# Mutations in a minibinder against IstB

The target is the bacterial IS21-like element helper ATPase IstB.

Target sequence: MLNQQTTEKLYAMRLRGMAEAFTQQQEEPQSTQLSFEERFALLVDRQWNWRQNRALERRLREGRLQGPACVEDIDFRAARGLDKQVIRPLLQDSDWVRRHQHIFLIGPTGIGKTFLARAFGQKACRDGFTAYFATAAQLFRELELGRADGSYAKKLRALGQVDVLIVDDWAMAPMAEAERRAFLEICDERYLTRSTLLTSQLPVAKWHAQIGDPTVADSILDRLVHCAHRIELQGDSIRKLKGGRGGKKVE

Starting binder sequence: MTAKERSNLIEAIVQLMKDPRKAKIAHRYFRRHGVDPDDYDGDDDIMNDALTDDQLIELHAILTR

Folding the sequences together gives this model.
Amino acid sequence: MLNQQTTEKLYAMRLRGMAEAFTQQQEEPQSTQLSFEERFALLVDRQWNWRQNRALERRLREGRLQGPACVEDIDFRAARGLDKQVIRPLLQDSDWVRRHQHIFLIGPTGIGKTFLARAFGQKACRDGFTAYFATAAQLFRELELGRADGSYAKKLRALGQVDVLIVDDWAMAPMAEAERRAFLEICDERYLTRSTLLTSQLPVAKWHAQIGDPTVADSILDRLVHCAHRIELQGDSIRKLKGGRGGKKVE
Amino acid sequence: MTAKERSNLIEAIVQLMKDPRKAKIAHRYFRRHGVDPDDYDGDDDIMNDALTDDQLIELHAILTR
């Protein structure tokens, strides 16, 4: 009776996580083995985590990052070409997002670029930032649909304002004129104020040709290359190191 | 409805909104009723602050069609 009144008050105060934890403690005999202080701390922890998880769930849904990729599943022992000294600081607290820096993940197909990009996006969301994941093809298709249904300006503004924009499979195909103009507008709005992560099979030196129109390509790349962390993923670096070669990979 | 029942209904709606298509429908419902989802960090905050019990019941019915 008193427990029912307490749980109703917790729900009325919007403390659902605490209300559920309180009910669970009363149903579990093992809870009597804990001090009052320990039981109370567990109630507070459940409510604290409830609120943090709710906000995170929304950021992940809105950012298209609801998949299984997470930073805890990155296997630095198995992932060839990953430099722990570069990757771990970037994943630790999302400081690159606060500093409005960019990340380029460059490497061949099937080496884990997309998983790593999604893991960076998830970590940013866990750290309180908004993120948005799309392939380059999806991004431009959505903008083209926005031209047809009148939502273009809204979609473009949202892409300019999200804390982390992740464009997967960048520079895979040459850009059309409308795509080139839209992407320049996005880069211009994001310049020095937001962070962008790009994955690509092509080294940065080849992106100019894929963008086309030398003046627009220069403008786009000037806004992207500034303050960018370039991470090259390789499939065979461990085998070459086993062979005794002292050579370093070239970016 | 009781505070617990209202909380359970909001939770059920949040679980449905894990589907991005249903989340878009719900956000459209919020805007139709004068609530901008962009003013909130969490979908449950929107519903707790701005929707009546009847609106919650209606929204749940829409999302379960």
């Amino acid at each position: 009776m008193l427990n029912q009144q307490t749980t109703e008050k917790l729900y009325a105060m919007r403390l659902r996580g605490m209300a559920e934890a309180f009910t669970q403690q009363q149903e579990e005999p093992q809870s009597t083995q804990l001090s009052f202080e320990e039981r109370f701390a567990l109630l507070v922890d459940r409510q604290w985590n409830w609120r943090q998880n709710r906000a995170l769930e929304r950021r992940l849904r809105e950012g298209r990052l609801q998949g299984p990729a997470c930073v805890e599943d990155i296997d630095f022992r198995a992932a060839r070409g990953l430099d722990k000294q570069v990757i771990r600081p970037l994943l630790q607290d999302s400081d690159w997002v606060r500093r409005h820096q960019h990340i380029f993940l460059i490497g061949p197909t099937g080496i884990g670029k997309t998983f790593l990009a999604r893991a960076f996006g998830q970590k940013a969301c866990r750290d309180g930032f908004t993120a948005y994941f799309a392939t380059a093809a999806q991004l431009f298709r959505e903008l083209e649909l926005g031209r047809a249904d009148g939502s273009y300006a809204k979609k473009l503004r949202a892409l300019g304002q999200v804390d982390v924009l992740i464009v997967d499979d960048w520079a895979m195909a040459p850009m059309a004129e409308a795509e080139r103009r839209a992407f320049l507008e996005i880069c211009d709005e994001r310049y020095l104020t937001r962070s962008t992560l790009l994955t690509s099979q092509l080294p940065v030196a080849k992106w100019h040709a894929q963008i086309g129109d030398p003046t627009v390509a220069d403008s786009i790349l000037d806004r992207l290359v500034h303050c960018a962390h370039r991470i090259e993923l390789q499939g065979d670096s461990i085998r070459k190191l086993k062979g005794g070669r002292g050579g370093k990979k070239v970016e | 409805m009781t505070a617990k029942e209202r909380s359970n209904l909001i939770e059920a709606i949040v679980q449905l909104m894990k589907d991005p298509r249903k989340a878009k429908i719900a956000h459209r419902y919020f805007r139709r009723h004068g609530v901008d989802p962009d003013d909130y960090d969490g979908d449950d905050d929107i519903m707790n602050d701005a929707l009546t019990d009847d609106q919650l019941i209606e929204l749940h019915a829409i999302l379960t069609r």

All structures and effects described here are computed predictions for the interface, not measurements.

## Asp41Glu and Gly42Thr

Q: What happens when the binder's loop before helix 3 takes Asp41Glu and Gly42Thr?

A: The pair is predicted to stabilize the complex greatly and is kept, making this variant the incumbent, the design to beat. Gly42 only grazed target Arg58, whereas Thr42 packs against target Arg54 and Ala55. Binder Asp44 also gains packing on target Trp50. Position 41 still just brushes target Ala55 and Arg58. Threonine plausibly fills space that glycine left empty, though neither mutation is tested alone.

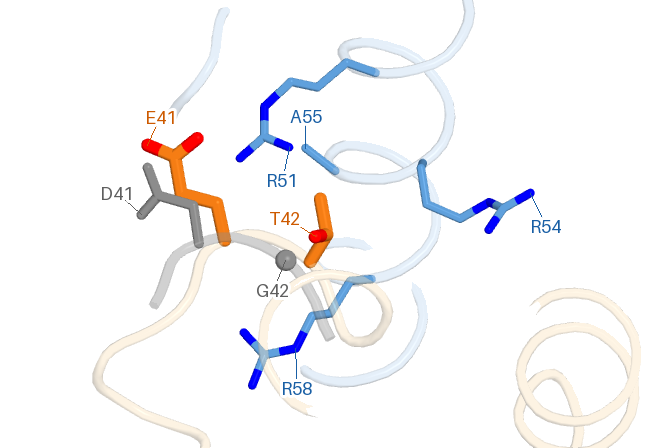
Gly42Thr and Asp41Glu beside target Arg51, Arg54, Ala55 and Arg58, with old side chains gray, new ones orange and target residues blue. The close-ups each come from a single predicted structure, whose polar contacts are dashed; the text follows the consensus of the predictions, so the two can differ.

## Pro37Arg and Glu41Ser

Q: How do Pro37Arg and Glu41Ser, in the same loop, compare with the incumbent?

A: They are predicted to destabilize the complex. Arg37 keeps the backbone hydrogen bond to target Arg58 and forms a salt bridge with target Glu62, but brings positive charge close to Arg58. Ser41 hydrogen-bonds to target Arg51. Elsewhere, binder Lys18 loses target Gln66, and binder Ala23 and His27 lose target Arg61, with His27 bonding to Glu62 instead. Repulsion and these losses may outweigh the gains.

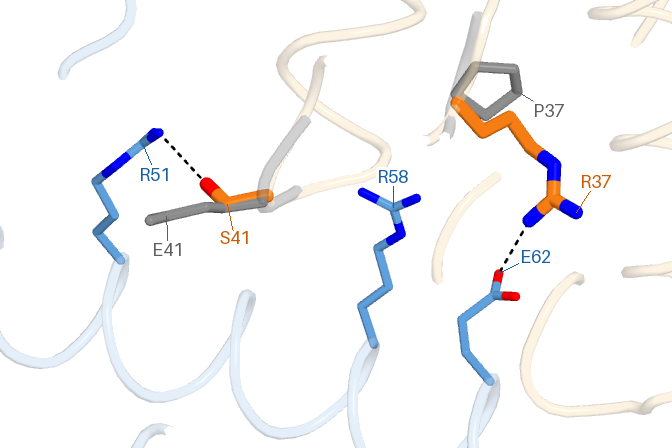
Pro37Arg and Glu41Ser with target Arg51, Arg58 and Glu62.

## Gln15Lys and Lys18Leu

Q: What follows from Gln15Lys and Lys18Leu in binder helix 1?

A: A large destabilization of the complex is predicted. Lys15 loses glutamine's marginal contact with target Arg54, while Leu18 retains the backbone hydrogen bond to target Gln66. So small a change in contacts does not explain the result.

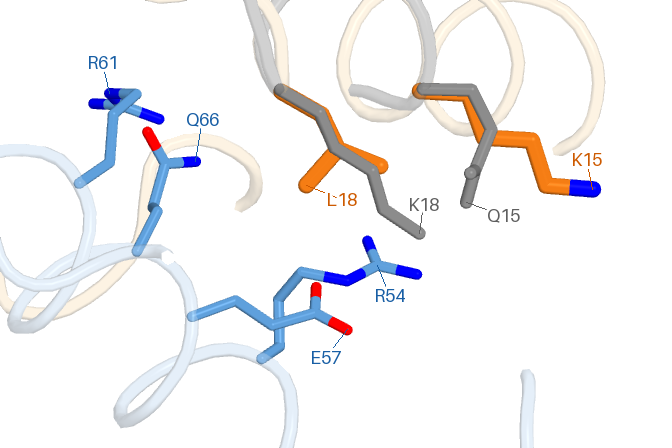
Lys18Leu and Gln15Lys with target Arg54, Glu57, Arg61 and Gln66.

## Lys18Ala and Asp45Thr

Q: What is the effect of Lys18Ala in helix 1 with Asp45Thr in helix 3?

A: This variant is predicted to destabilize the complex strongly. The binder adopts a different pose, in which Ala18 lacks the backbone hydrogen bond to target Gln66. Asp45 formed a salt bridge with target Arg51, but neutral Thr45 merely skims target Arg58. That charge pair may help set the binder's orientation.

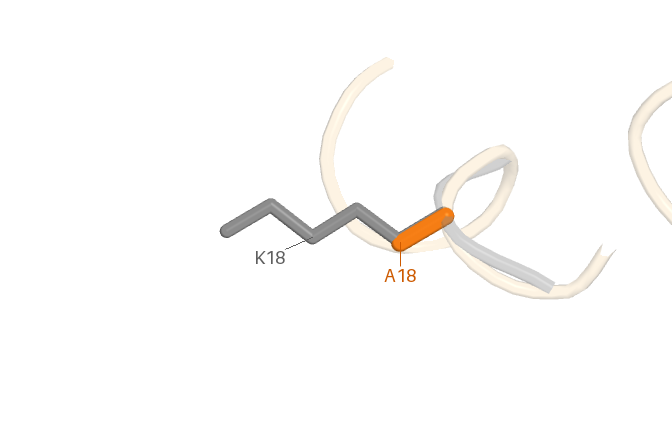
Lys18Ala, with the old binder laid onto the new pose and no target residue near enough to draw.

## Tyr40Ile and Asn48Phe

Q: How does the binder respond to Tyr40Ile in the loop and Asn48Phe in helix 3?

A: The complex is predicted to be much less stable. The pose shifts, and Ile40 packs on target Gln161 in place of Tyr40's backbone hydrogen bond to target Arg58. Phe48 loses asparagine's packing and backbone hydrogen bond with target Arg14. Binder Glu11 also loses its salt bridge to target Arg16. New contacts, including binder Asp36 with target Lys154, apparently cannot compensate.

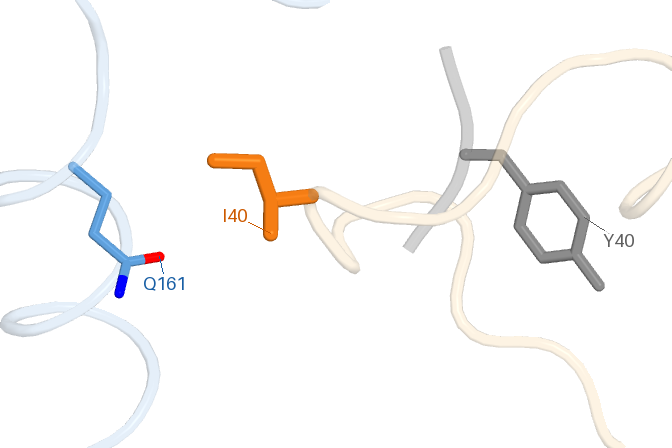
Tyr40Ile with target Gln161, the old binder laid onto the new pose.

## Glu11Asn and Asn48Gln

Q: What comes of Glu11Asn in helix 1 together with Asn48Gln in helix 3?

A: They are predicted to destabilize the complex severely, and no reliable pose emerges. In the incumbent, Glu11 forms salt bridges with target Arg16 and Arg54, while Asn48 lies against target Arg14. Neutral asparagine cannot supply the charge at position 11, a likely cause, although the longer Gln48 may contribute.

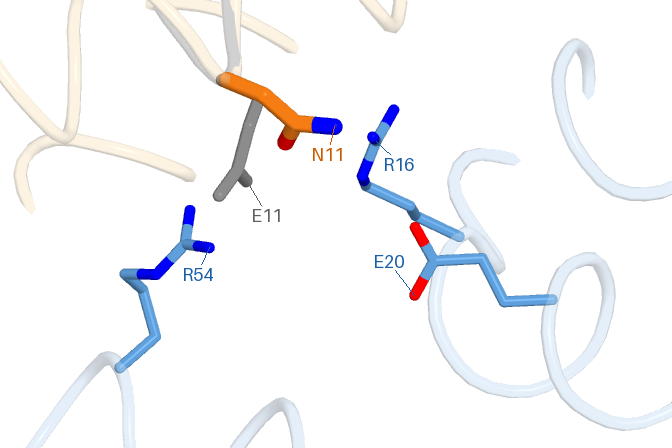
Glu11Asn with target Arg16, Glu20 and Arg54, the variant laid onto the earlier design's pose.

## Ala23Val and Asn48Asp

Q: How does Ala23Val in helix 2 fare alongside Asn48Asp?

A: The prediction is a less stable complex. Val23 packs on target Arg61 as alanine did. Asp48 still rests on target Arg14, but loses the backbone hydrogen bond and gains no salt bridge. Binder Lys18 and His27 lose their bonds to target Gln66 and Arg61, and binder Asp38 nears the like-charged target Glu62. Placing an acid beside an arginine does not guarantee pairing.

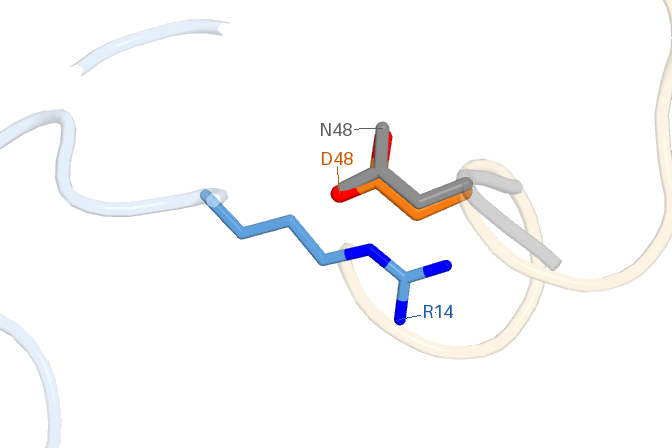
Asn48Asp with target Arg14.

## Glu11Trp and Asp49Gln

Q: What do Glu11Trp in helix 1 and Asp49Gln in helix 3 do?

A: The model predicts a major destabilization and cannot place the binder with confidence. Glu11 paired with target Arg16 and Arg54, and Asp49 with target Arg14. Both replacements are neutral and tryptophan is bulky, so lost charge pairing, perhaps with crowding, is a reasonable explanation.

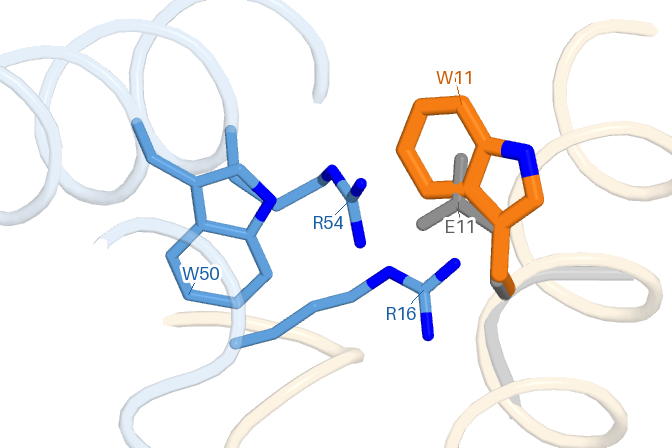
Glu11Trp with target Arg16, Trp50 and Arg54, the variant laid onto the earlier design's pose.

## Asp43Glu and Asp45Asn

Q: Where do Asp43Glu and Asp45Asn, both in helix 3, leave the complex?

A: They are predicted to destabilize it. Glu43 preserves the salt bridges to target Arg58 and Arg61, but the longer acid also approaches target Glu62. Asn45 gives up the salt bridge to target Arg51, and binder His27 loses its bond to Arg61. The poorer charge match probably outweighs new packing by binder Pro20 and Glu41.

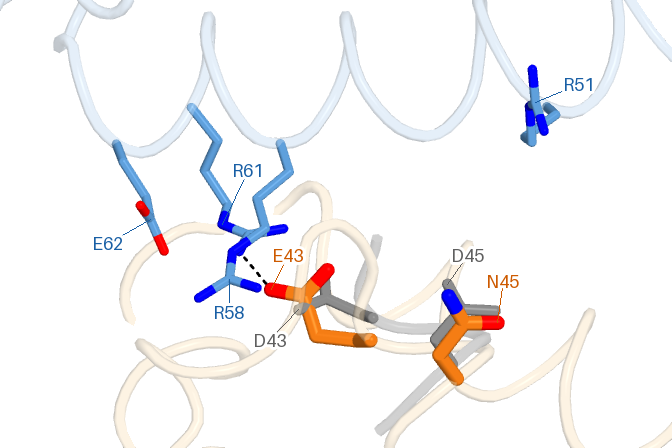
Asp43Glu and Asp45Asn with target Arg51, Arg58, Arg61 and Glu62.

## Ser7Gly and Arg31Phe

Q: What results from Ser7Gly in helix 1 and Arg31Phe in helix 2?

A: Destabilization of the complex is predicted. Phe31 replaces a like-charge encounter with target Lys154 by packing, which looks helpful. However, Gly7 keeps only the backbone hydrogen bond to target Arg16, losing serine's side-chain bond there and its packing on target Tyr11. Binder Ala3 and His27 also lose hydrogen bonds to target Glu8 and Arg61. Helix 1 may be less well seated.

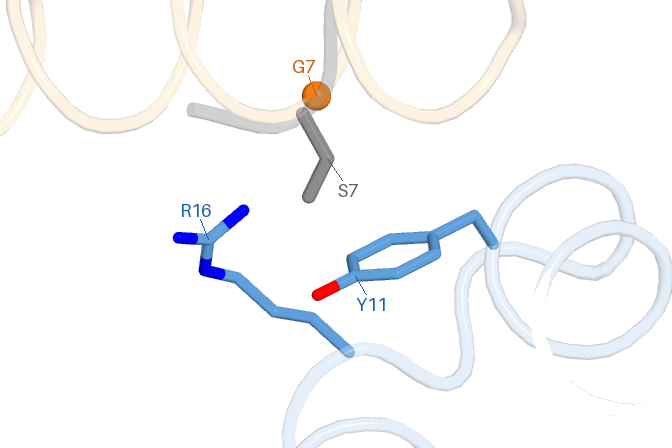
Ser7Gly with target Tyr11 and Arg16.

## Gln15Tyr and Glu41Asp

Q: What happens when Gln15Tyr accompanies Glu41Asp, a return to the starting loop residue?

A: The combination is predicted to destabilize the complex. Tyr15 finds no lasting contact, and Asp41 brushes target Ala55 and Arg58 much as glutamate did. The clearer losses lie elsewhere, in the hydrogen bonds from binder His27 to target Arg61 and binder Asn48 to target Arg14. The contacts do not reveal which mutation is responsible.

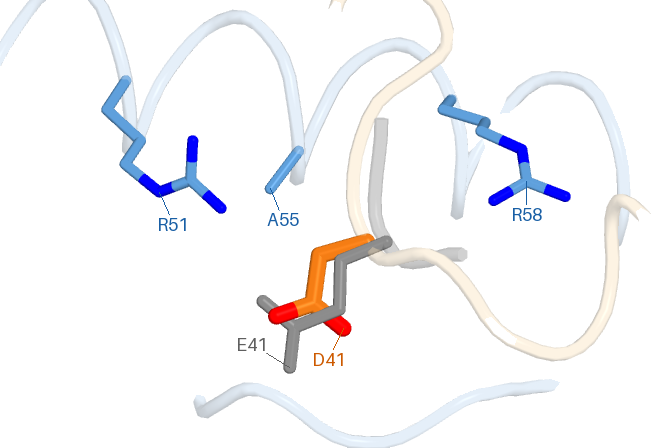
Glu41Asp with target Arg51, Ala55 and Arg58.

## Met17Ser and Asp44Glu

Q: How do Met17Ser in helix 1 and Asp44Glu in helix 3 affect the complex?

A: Predicted stability falls sharply, with no dependable pose. Met17 only grazed target Arg61, whereas Asp44 packed on target Trp50 and Arg54 and formed a salt bridge with the latter. Glutamate keeps the charge, so its extra length may matter, but losing methionine could also disturb the binder's fold.

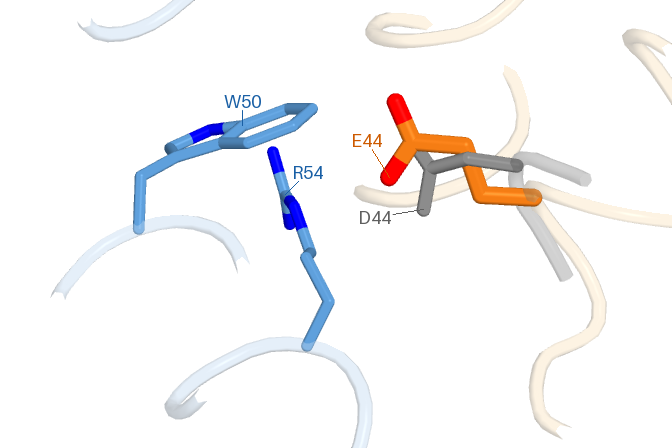
Asp44Glu with target Trp50 and Arg54.

## Glu11Asp and Asp36Asn

Q: What is the outcome of Glu11Asp in helix 1 with Asp36Asn in the loop?

A: This variant is predicted to stabilize the complex and becomes the incumbent, carrying both mutations forward. Asp11 retains the packing on target Arg16 and the salt bridges to target Arg16 and Arg54. Position 36 has no persistent contact before or after. A shorter acid might pair with less loss of flexibility, but the contacts neither explain the gain nor assign it to one mutation.

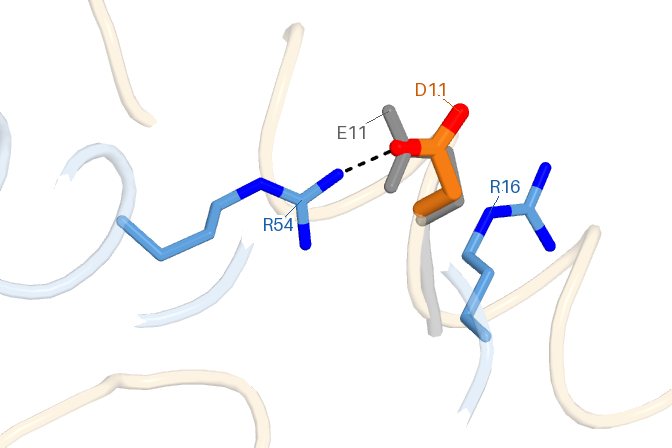
Glu11Asp with target Arg16 and Arg54.

## Val14Arg and Asp45Asn

Q: Against the new incumbent, how do Val14Arg in helix 1 and Asp45Asn perform?

A: They are predicted to destabilize the complex heavily, leaving its pose uncertain. Val14 packed on target Arg54, so arginine here would put like charges together, while Asn45 removes the charge that paired with target Arg51. The earlier Asp45Asn variant suffered less, hinting that Val14Arg adds harm, though the other residues differ too.

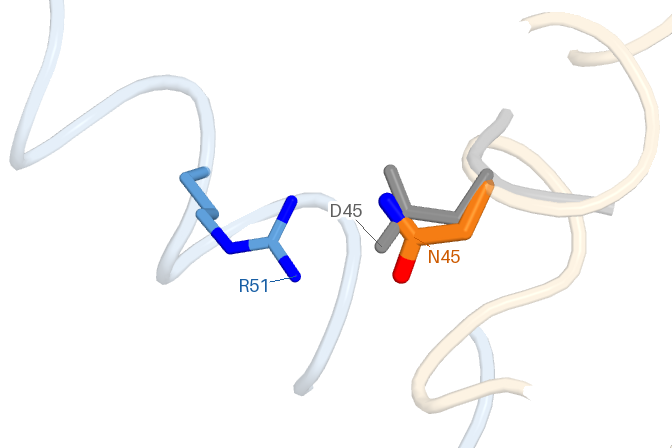
Asp45Asn with target Arg51, the variant laid onto the earlier design's pose.

## Tyr40Lys and Asp44Glu

Q: What does Asp44Glu do when paired with Tyr40Lys in the loop?

A: Together they are predicted to make the complex far less stable. Lys40 keeps the backbone hydrogen bond to target Arg58, and Glu44 keeps aspartate's contacts with target Trp50 and Arg54. Binder His27 loses its bond to target Arg61, which hardly explains so large a drop. Added positive charge near the target's arginines is one possible cause.

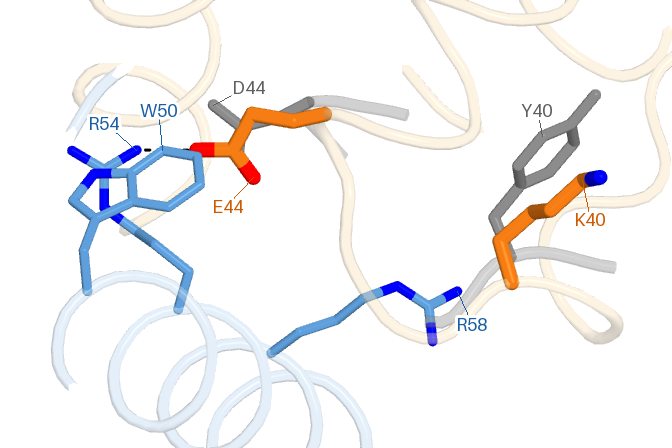
Asp44Glu and Tyr40Lys with target Trp50, Arg54 and Arg58.

## Asp11Ser and Arg31Asn

Q: What changes with Asp11Ser in helix 1 and Arg31Asn in helix 2?

A: The complex is predicted to be greatly destabilized. Ser11 still packs on target Arg16 and hydrogen-bonds to target Arg54, but the salt bridges disappear, as does binder His27's bond to target Arg61. Asn31 escapes the like charge of target Lys154, and binder Lys18 pairs with target Glu57, yet these changes do not suffice. Position 11 again appears to need an acid.

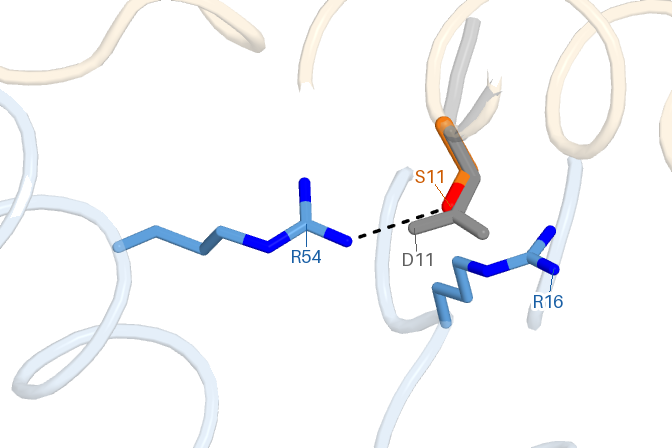
Asp11Ser with target Arg16 and Arg54.

## Gln15Leu and Asp43Tyr

Q: How does the binder fare with Gln15Leu in helix 1 and Asp43Tyr in helix 3?

A: These mutations are predicted to destabilize the complex. Tyr43 packs on target Arg58, Arg61 and Glu62 and hydrogen-bonds to the last two, but forfeits aspartate's salt bridges to the arginines. Leu15 makes no steady contact. Binder His27 gains a bond to Glu62, while binder Lys18 loses target Gln66. Broader packing seems a poor substitute for charge pairing here.

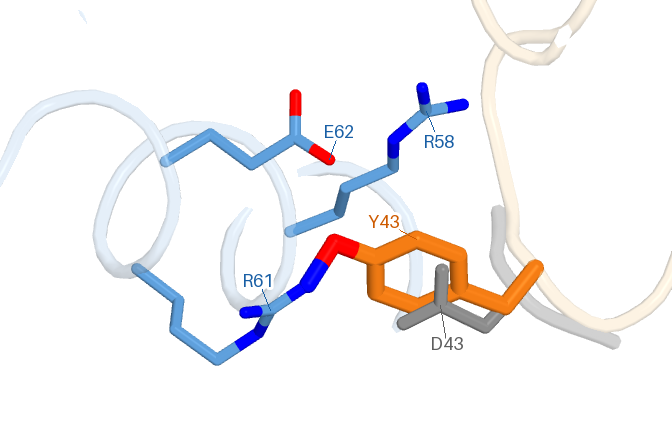
Asp43Tyr with target Arg58, Arg61 and Glu62.

## Thr2Lys and His27Tyr

Q: What follows from Thr2Lys at the binder's N-terminus and His27Tyr in helix 2?

A: Predicted stability is essentially unchanged, so the incumbent stays. Lys2, like threonine, only skirts target Glu8. Tyr27 keeps the hydrogen bond to target Arg61, adds another to target Arg58 and packs on target Glu62. The extra contacts bring no evident net benefit.

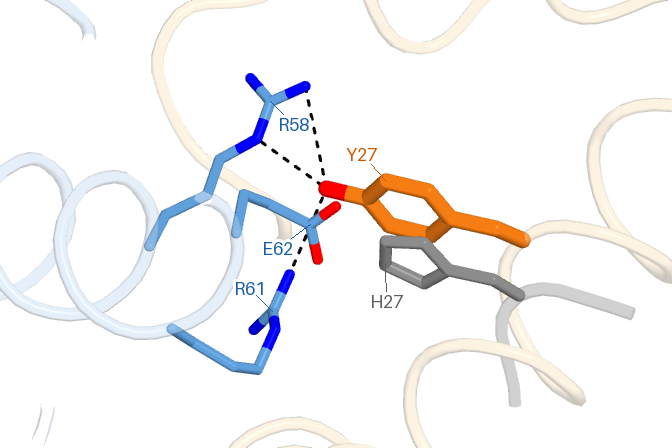
His27Tyr with target Arg58, Arg61 and Glu62.

## The final design

The best design overall is the Glu11Asp and Asp36Asn variant, which also carries Asp41Glu and Gly42Thr. Its complex is predicted to be far more stable than the starting one, and its interface is modelled with confidence. In this model, binder Glu41 also forms a salt bridge with target Arg51.

Final binder sequence: MTAKERSNLIDAIVQLMKDPRKAKIAHRYFRRHGVNPDDYETDDDIMNDALTDDQLIELHAILTR

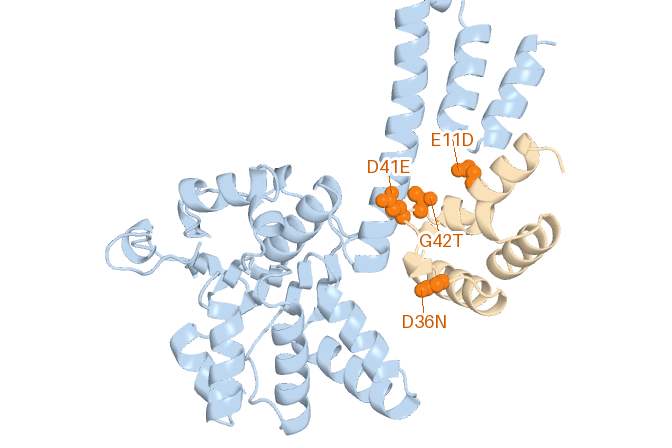
The whole final complex, with the target pale blue, the binder pale orange and side chains that differ from the start as orange spheres.

## What IstB wants from a binder

The predictions favor acidic side chains facing the target's arginines. Binder position 11 pairs with target Arg16 and Arg54, and accepts aspartate or glutamate. In helix 3, aspartates are favored at 43 (target Arg58 and Arg61), 44 (Arg54), 45 (Arg51) and 49 (Arg14).

Compact neutral residues complete the modelled fit: binder Ser7 against target Tyr11 and Arg16, Val14 against Arg54, Thr42 against Arg54 and Ala55, and Asn48 against Arg14. Binder Pro37 and Tyr40 offer backbone hydrogen bonds to target Arg58, and position 27 can reach target Arg61 with histidine or tyrosine.

The predictions argue against neutralizing the paired acids, lengthening Asp43 or Asp44, stripping Ser7 of its side chain, or adding positive charge at 14, 15, 37 or 40. Because every variant changes two residues, these preferences are inferences, best supported where several variants agree, as at position 11.